# Designing a minibinder for a DUF192 domain-containing protein

The target was a DUF192 domain-containing protein from a Myxococcales bacterium.

Target sequence: MRSLILLSLLLATPCQPSISFEGKAQTHRIQVDVARTPKQREQGLMFVEDLSKDQGMWFVFNNEQMRQFWMKNTLIPLDIIFVNSKLKVINIVHRAQPKTLTPRRSKAPAQYVLELLGGQAKRRGLKAGTLLSTCGLASP

Starting binder: MTAKEAKKKIAEILSKDKYYDALDFLEGLVVLEDSGLSLKEKIDVANEVEKEVSAQPKSPEFSLVDAVINVAEENKKEEQ

Here is the predicted structure of the unmutated complex.
Amino acid sequence: MRSLILLSLLLATPCQPSISFEGKAQTHRIQVDVARTPKQREQGLMFVEDLSKDQGMWFVFNNEQMRQFWMKNTLIPLDIIFVNSKLKVINIVHRAQPKTLTPRRSKAPAQYVLELLGGQAKRRGLKAGTLLSTCGLASP
Amino acid sequence: MTAKEAKKKIAEILSKDKYYDALDFLEGLVVLEDSGLSLKEKIDVANEVEKEVSAQPKSPEFSLVDAVINVAEENKKEEQ
């Protein structure tokens, strides 16, 4: 009974929270945890010891502003991807070094940030100008 | 920008509410890093702002002085 209810909900609802985009040879899909509240965004991926190549974090802000991110208390290298309100990639900081405080910055106002395991943005062909699609994610 | 201008701008950022969080703290740090001030001047401004702003950090680990020092050390390692 519980299994049938869960299956029915999955079939009737959008996909699991995810970000997708077209790469060179394929469509890529990243499952995301969402950081929407100030507390969730501050926590981010702090103290996380591993992150799969198909997992990430999607940061949602209430507005478009210049954004700054750091690697405080972050134990693994991350790609930090700044995204505007139209879901277009602004710029990417590749392989941000763990535990460093130097601010990583958007080059234009960003409403979202996507964090991936370091190196995944380059491997998947994600770059400035890439248009992202969302599934299972609410608007800001 | 001058040390006085940097101090004023950081004080405005950190004084939006009774407490300031990591986002406000990081905005303040960026002001120092973009200021063109020397390391000593950045440390002096950070000390002055932390003493003068009545708003409290949400976490005791938010220290502008420590952050300025850490960023300077990180930049030295990158140049090597």
């Amino acid at each position: 009974m519980r299994s049938l209810i869960l299956l029915s909900l999955l079939l009737a609802t959008p996909c699991q929270p995810s970000i997708s985009f077209e790469g060179k040879a394929q469509t890529h899909r990243i499952q995301v945890d969402v950081a929407r509240t100030p507390k969730q965004r501050e926590q981010g991926l702090m103290f996380v010891e591993d992150l799969s190549k198909d997992q990430g974090m999607w940061f949602v802000f209430n507005n478009e502003q210049m954004r700054q991110f750091w690697m405080k208390n972050t134990l693994i290298p991350l790609d930090i991807i700044f995204v505007n309100s139209k879901l277009k990639v602004i710029n990417i900081v590749h392989r941000a070094q763990p535990k460093t405080l130097t601010p990583r910055r958007s080059k234009a106002p960003a409403q979202y940030v996507l964090e991936l395991l370091g190196g995944q943005a380059k491997r998947r062909g994600l770059k400035a100008g890439t248009l992202l699609s969302t599934c299972g994610l609410a608007s800001p | 920008m001058t040390a006085k201008e940097a101090k004023k701008k950081i004080a405005e950022i950190l004084s939006k509410d009774k407490y300031y969080d990591a986002l406000d703290f990081l905005e303040g740090l960026v002001v120092l890093e973009d200021s063109g001030l020397s390391l000593k001047e950045k440390i002096d401004v950070a000390n002055e702002v932390e003493k003068e702003v009545s708003a409290q950090p949400k976490s005791p680990e938010f220290s502008l002085v420590d952050a300025v020092i850490n960023v300077a050390e990180e930049n030295k390692k990158e140049e090597q």

All structures and binding changes described here were computed, not measured in the lab.

## Step 1: A67R and V71I

The model predicted much weaker binding for A67R with V71I. In the binder's helix 4, A67 had grazed target L101 and V71 had packed against it. The variant could not be placed reliably, perhaps because larger side chains crowded that leucine. The starting design remained the baseline.

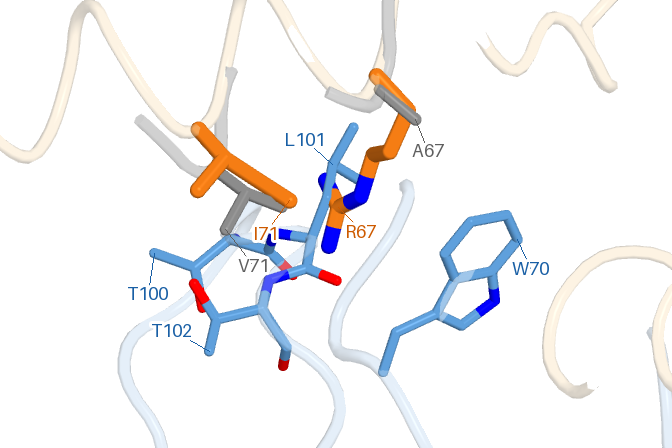
A67R and V71I overlaid on the earlier pose near target W70 and T100–T102, with old side chains gray, new ones orange and target residues blue. Each close-up shows one of several predicted models, with close polar atoms joined by dashes; the text follows the consensus of the predictions, so the two can differ.

## Step 2: L26T and L29V

L26T with L29V gave a looser predicted binder than the baseline. In helix 2, L26 had spanned target Q68, F69 and W70, whereas threonine reached only W70. V29 still met target P103. Lost hydrophobic coverage at 26 was a plausible cause, and the pair was dropped.

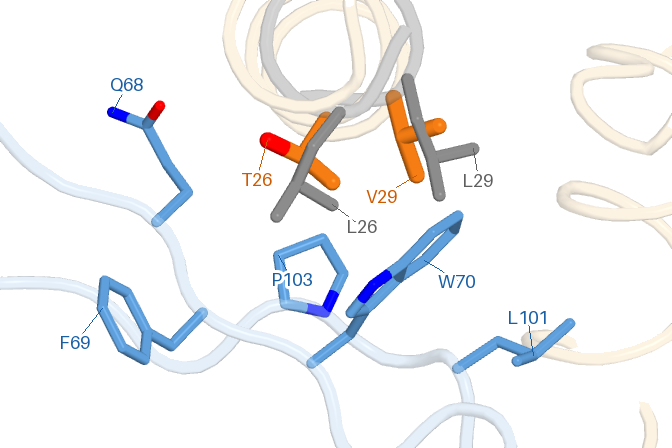
L26T and L29V beside target Q68, F69, W70 and P103.

## Step 3: F25A and E74L

F25A with E74L sharply reduced predicted engagement, and no dependable pose emerged. Binder F25 had rested on target W70. Binder E74 had packed on target T100 and hydrogen-bonded to T102 and the backbone of L101 and T102. Alanine lacks the ring and leucine's side chain cannot form those bonds, so either loss could have mattered.

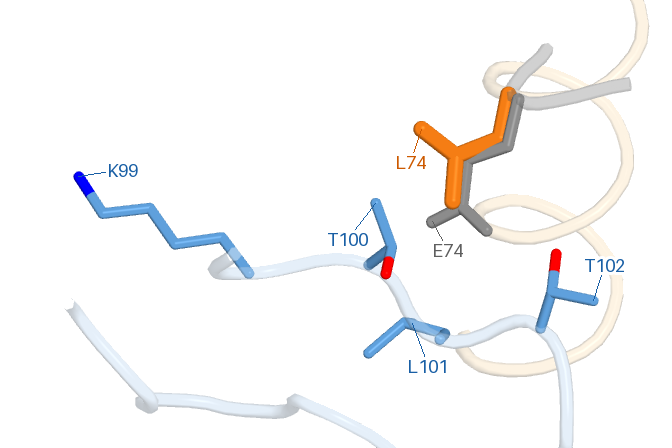
E74L overlaid on the earlier pose beside target K99–T102.

## Step 4: L23E

In the model, the L23E form performed far better than the baseline. L23, in helix 2, had made no consistent target contact, but glutamate formed a salt bridge with target R41. Pairing an unused position with an opposite charge probably explained the gain. This variant became the baseline.

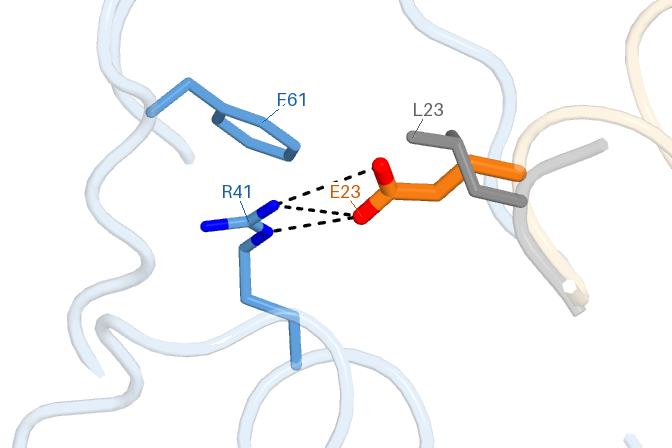
L23E with target R41 and F61.

## Step 5: L26N and E74N

Combining L26N and E74N greatly reduced predicted binding. Binder L26 had covered target Q68, F69, W70 and P103, while E74 held the T100–T102 loop. Asparagine is polar where leucine was hydrophobic, and shorter than glutamate and uncharged, so both sites may have suffered. No trustworthy pose was available to check this.

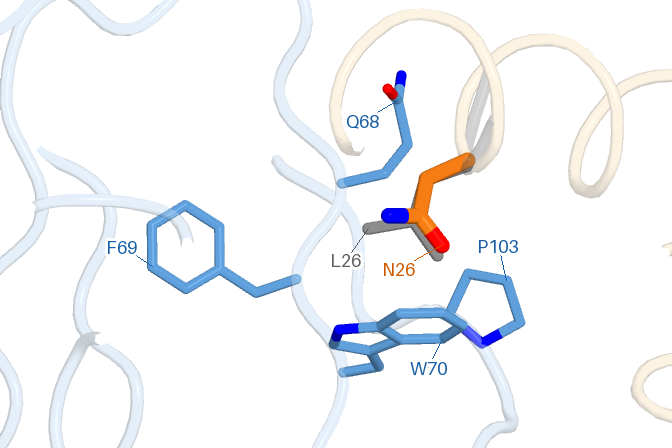
L26N overlaid on the earlier pose near target Q68, F69, W70 and P103.

## Step 6: A22Q and F62Y

When A22Q and F62Y were introduced, predicted binding improved. In helix 2, Q22 kept alanine's contact with target E42 and added packing and a hydrogen bond to W70. On a binder loop, Y62 kept phenylalanine's packing on W70 and hydrogen-bonded to E42.

Binder E61 also gained a hydrogen bond to target N73, while binder L26 and V71 lost touch with P103 and L101, respectively. Adding polar bonds around W70 seemed helpful, though neither substitution could be credited alone. Both entered the baseline.

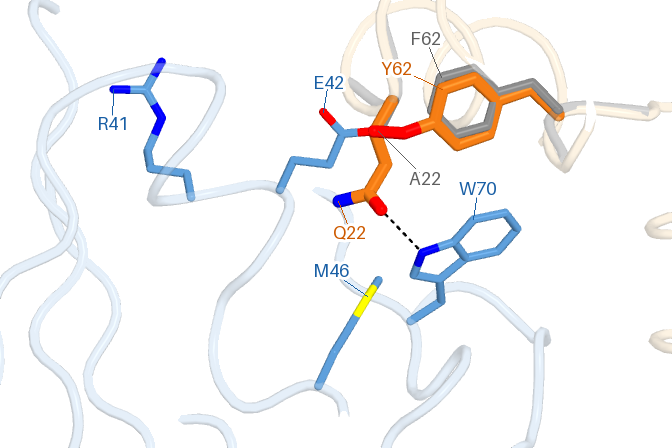
A22Q and F62Y among target R41, E42, M46 and W70.

## Step 7: I10V and Q56M

The model returned essentially unaltered binding for I10V with Q56M. Neither position, in helix 1 and a loop respectively, engaged the target consistently before or after. Binder Y62 replaced E61 against target K72, and E61's bond to N73 disappeared, apparently at little cost. The baseline was kept.

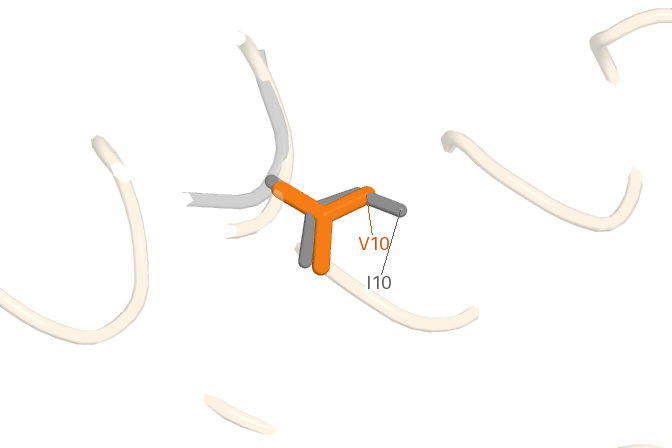
I10V, with no target residue near enough to show.

## Step 8: F25Y

F25Y produced a far looser predicted binder. Tyrosine still packed on target W70, but binder Y62 lost its own packing there, and binder E61 and V71 lost contacts with N73 and T102. The added hydroxyl may have disturbed the fit around the tryptophan, so F25 stayed.

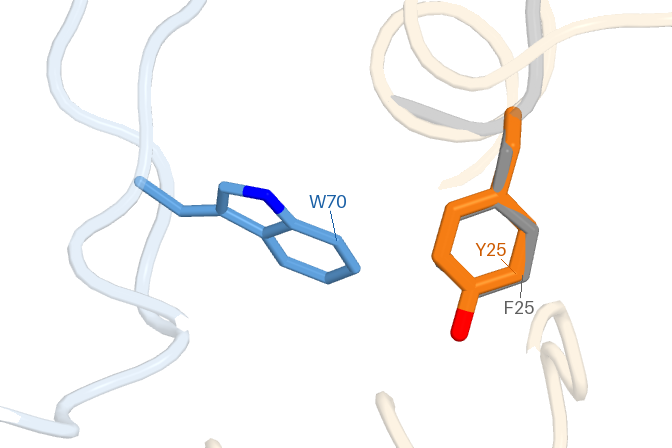
F25Y against target W70.

## Step 9: N70Q

Predicted engagement with N70Q was comparable to the baseline. The longer helix 4 side chain kept its packing on target L101 and hydrogen-bonded to the K99 backbone. Binder V71 regained L101, while E61 lost N73. An extra hydrogen bond did not guarantee a gain, and N70 was retained.

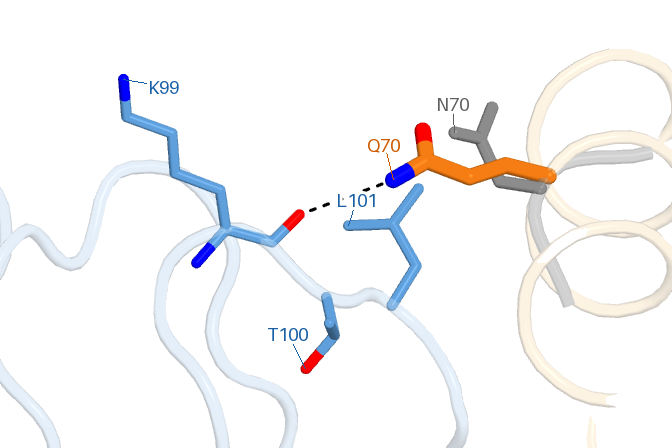
N70Q beside target K99, T100 and L101.

## Step 10: D17N

The D17N form was predicted to perform on a par with the baseline. Neither side chain at this binder loop position made a lasting target contact, which probably explained why removing the charge mattered little. It was not adopted.

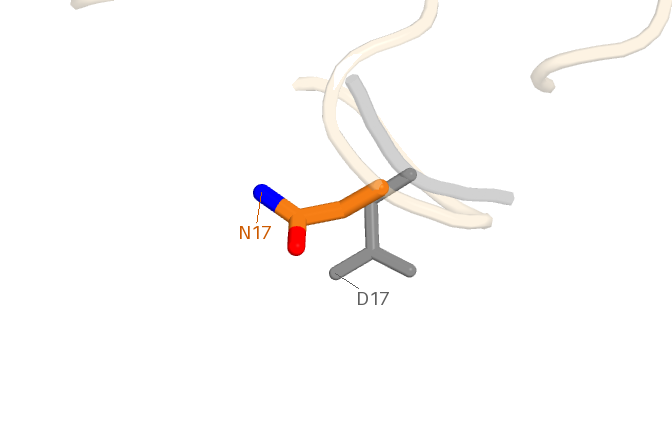
D17N, with no target residue within drawing range.

## Step 11: Q22L and E23V

Together, Q22L and E23V cut predicted binding severely. Binder Q22 had engaged target E42 and W70, and E23 had paired with R41. Neither hydrophobic replacement held any target contact, and the binder shifted position. The polar pair had probably helped fix its orientation, and was kept.

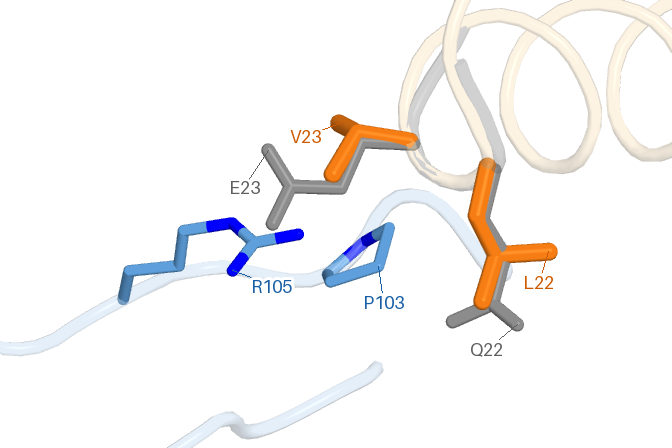
Q22L and E23V, with the old binder overlaid on the new pose and target P103 and R105 drawn.

## Step 12: D21Y and L26M

With D21Y and L26M introduced, predicted binding declined. Binder loop residue D21 had brushed target P38, whereas tyrosine found no stable partner. M26 added target F69 and P103 to leucine's Q68 and W70, while binder V71 lost T102. These contacts did not clearly explain the decline, and the pair was dropped.

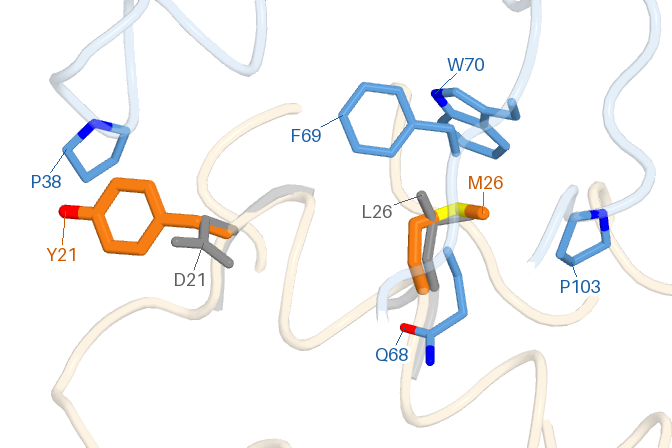
D21Y and L26M with target P38, Q68, F69, W70 and P103.

## Step 13: V30L

The model indicated impaired binding for V30L. Leucine touched the same target residues as valine had from helix 2: Q68, P103 and R105. However, binder E23 switched its salt bridge from target R41 to target R67. The extra bulk may have nudged the helix, so V30 stayed.

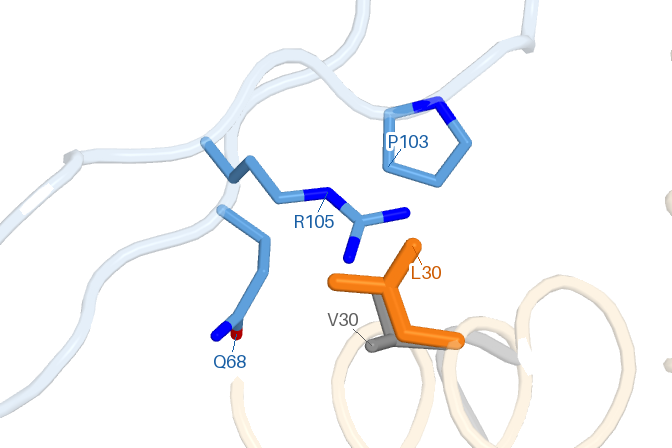
V30L against target Q68, P103 and R105.

## Step 14: N70K and E74H

N70K with E74H made a much looser predicted binder, with no credible pose. Binder N70 had packed on target L101, and E74 had hydrogen-bonded to the same loop. Histidine probably could not reproduce the carboxylate's bonds, and lysine may have been repelled by target K99. Neither was kept.

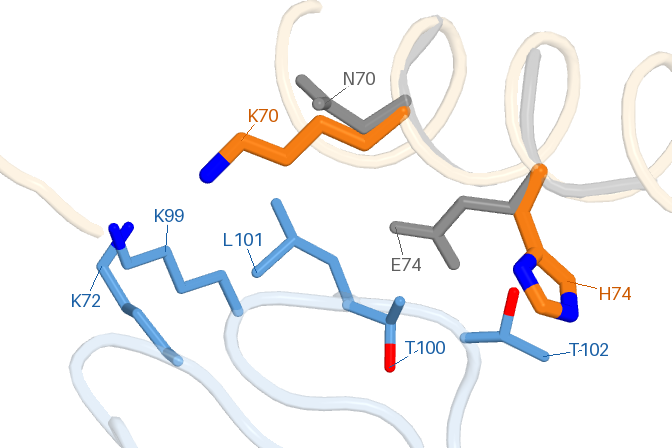
N70K and E74H overlaid on the earlier pose near target K72 and K99–T102.

## Step 15: A67V

Predicted engagement with A67V was similar to the baseline. Where alanine had only grazed target L101, valine packed on both L101 and W70. Binder V71 regained L101, and E61 lost N73. The site seemed to tolerate a small hydrophobic side chain without rewarding it, so A67 remained.

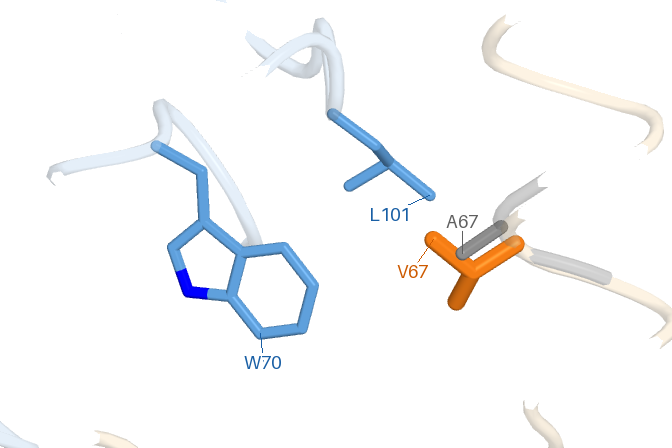
A67V beside target W70 and L101.

## Step 16: V30I and D34H

The form carrying V30I and D34H performed worse than the baseline in the model. I30 kept valine's partners, but H34, also in helix 2, only skimmed target R105, where aspartate had formed a salt bridge. Binder E23 again traded target R41 for R67, and Q22 lost its hydrogen bond to W70. Lost charge pairing, added bulk or both could have been responsible. The pair was rejected.

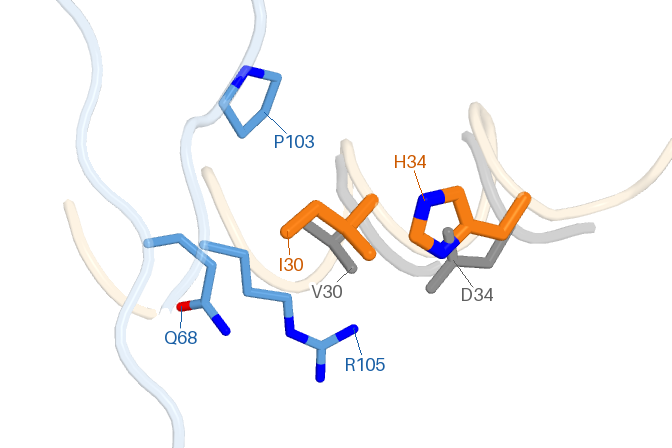
V30I and D34H near target Q68, P103 and R105.

## The final design

The best design was the step 6 baseline, carrying A22Q, L23E and F62Y. It had a confidently modelled interface and was predicted to bind far better than the start.

Final binder: MTAKEAKKKIAEILSKDKYYDQEDFLEGLVVLEDSGLSLKEKIDVANEVEKEVSAQPKSPEYSLVDAVINVAEENKKEEQ

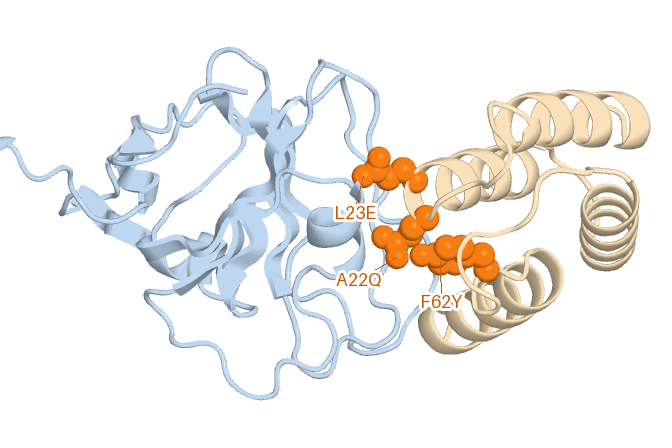
The final complex, with the target pale blue, the binder pale orange and substituted side chains as orange spheres.

## What the target wants

The predictions favored surrounding target W70 with phenylalanine at binder position 25, leucine at 26 and the pair Q22 and Y62, which added hydrogen bonds to W70 and E42. Compact valine suited position 30, beside target Q68 and P103.

Acidic binder residues appeared to secure the edges: E23 with target R41, D34 with R105, and E74 with the T100–T102 loop. The evidence was cleanest for E23, since positions 34 and 74 changed only alongside other substitutions.

The predictions argued against a hydroxyl at 25, extra bulk at 30 and, less directly, short polar side chains at 26 or loss of those acids. Additional contacts from 67 or 70, and the substitutions tried away from the interface, brought no predicted benefit.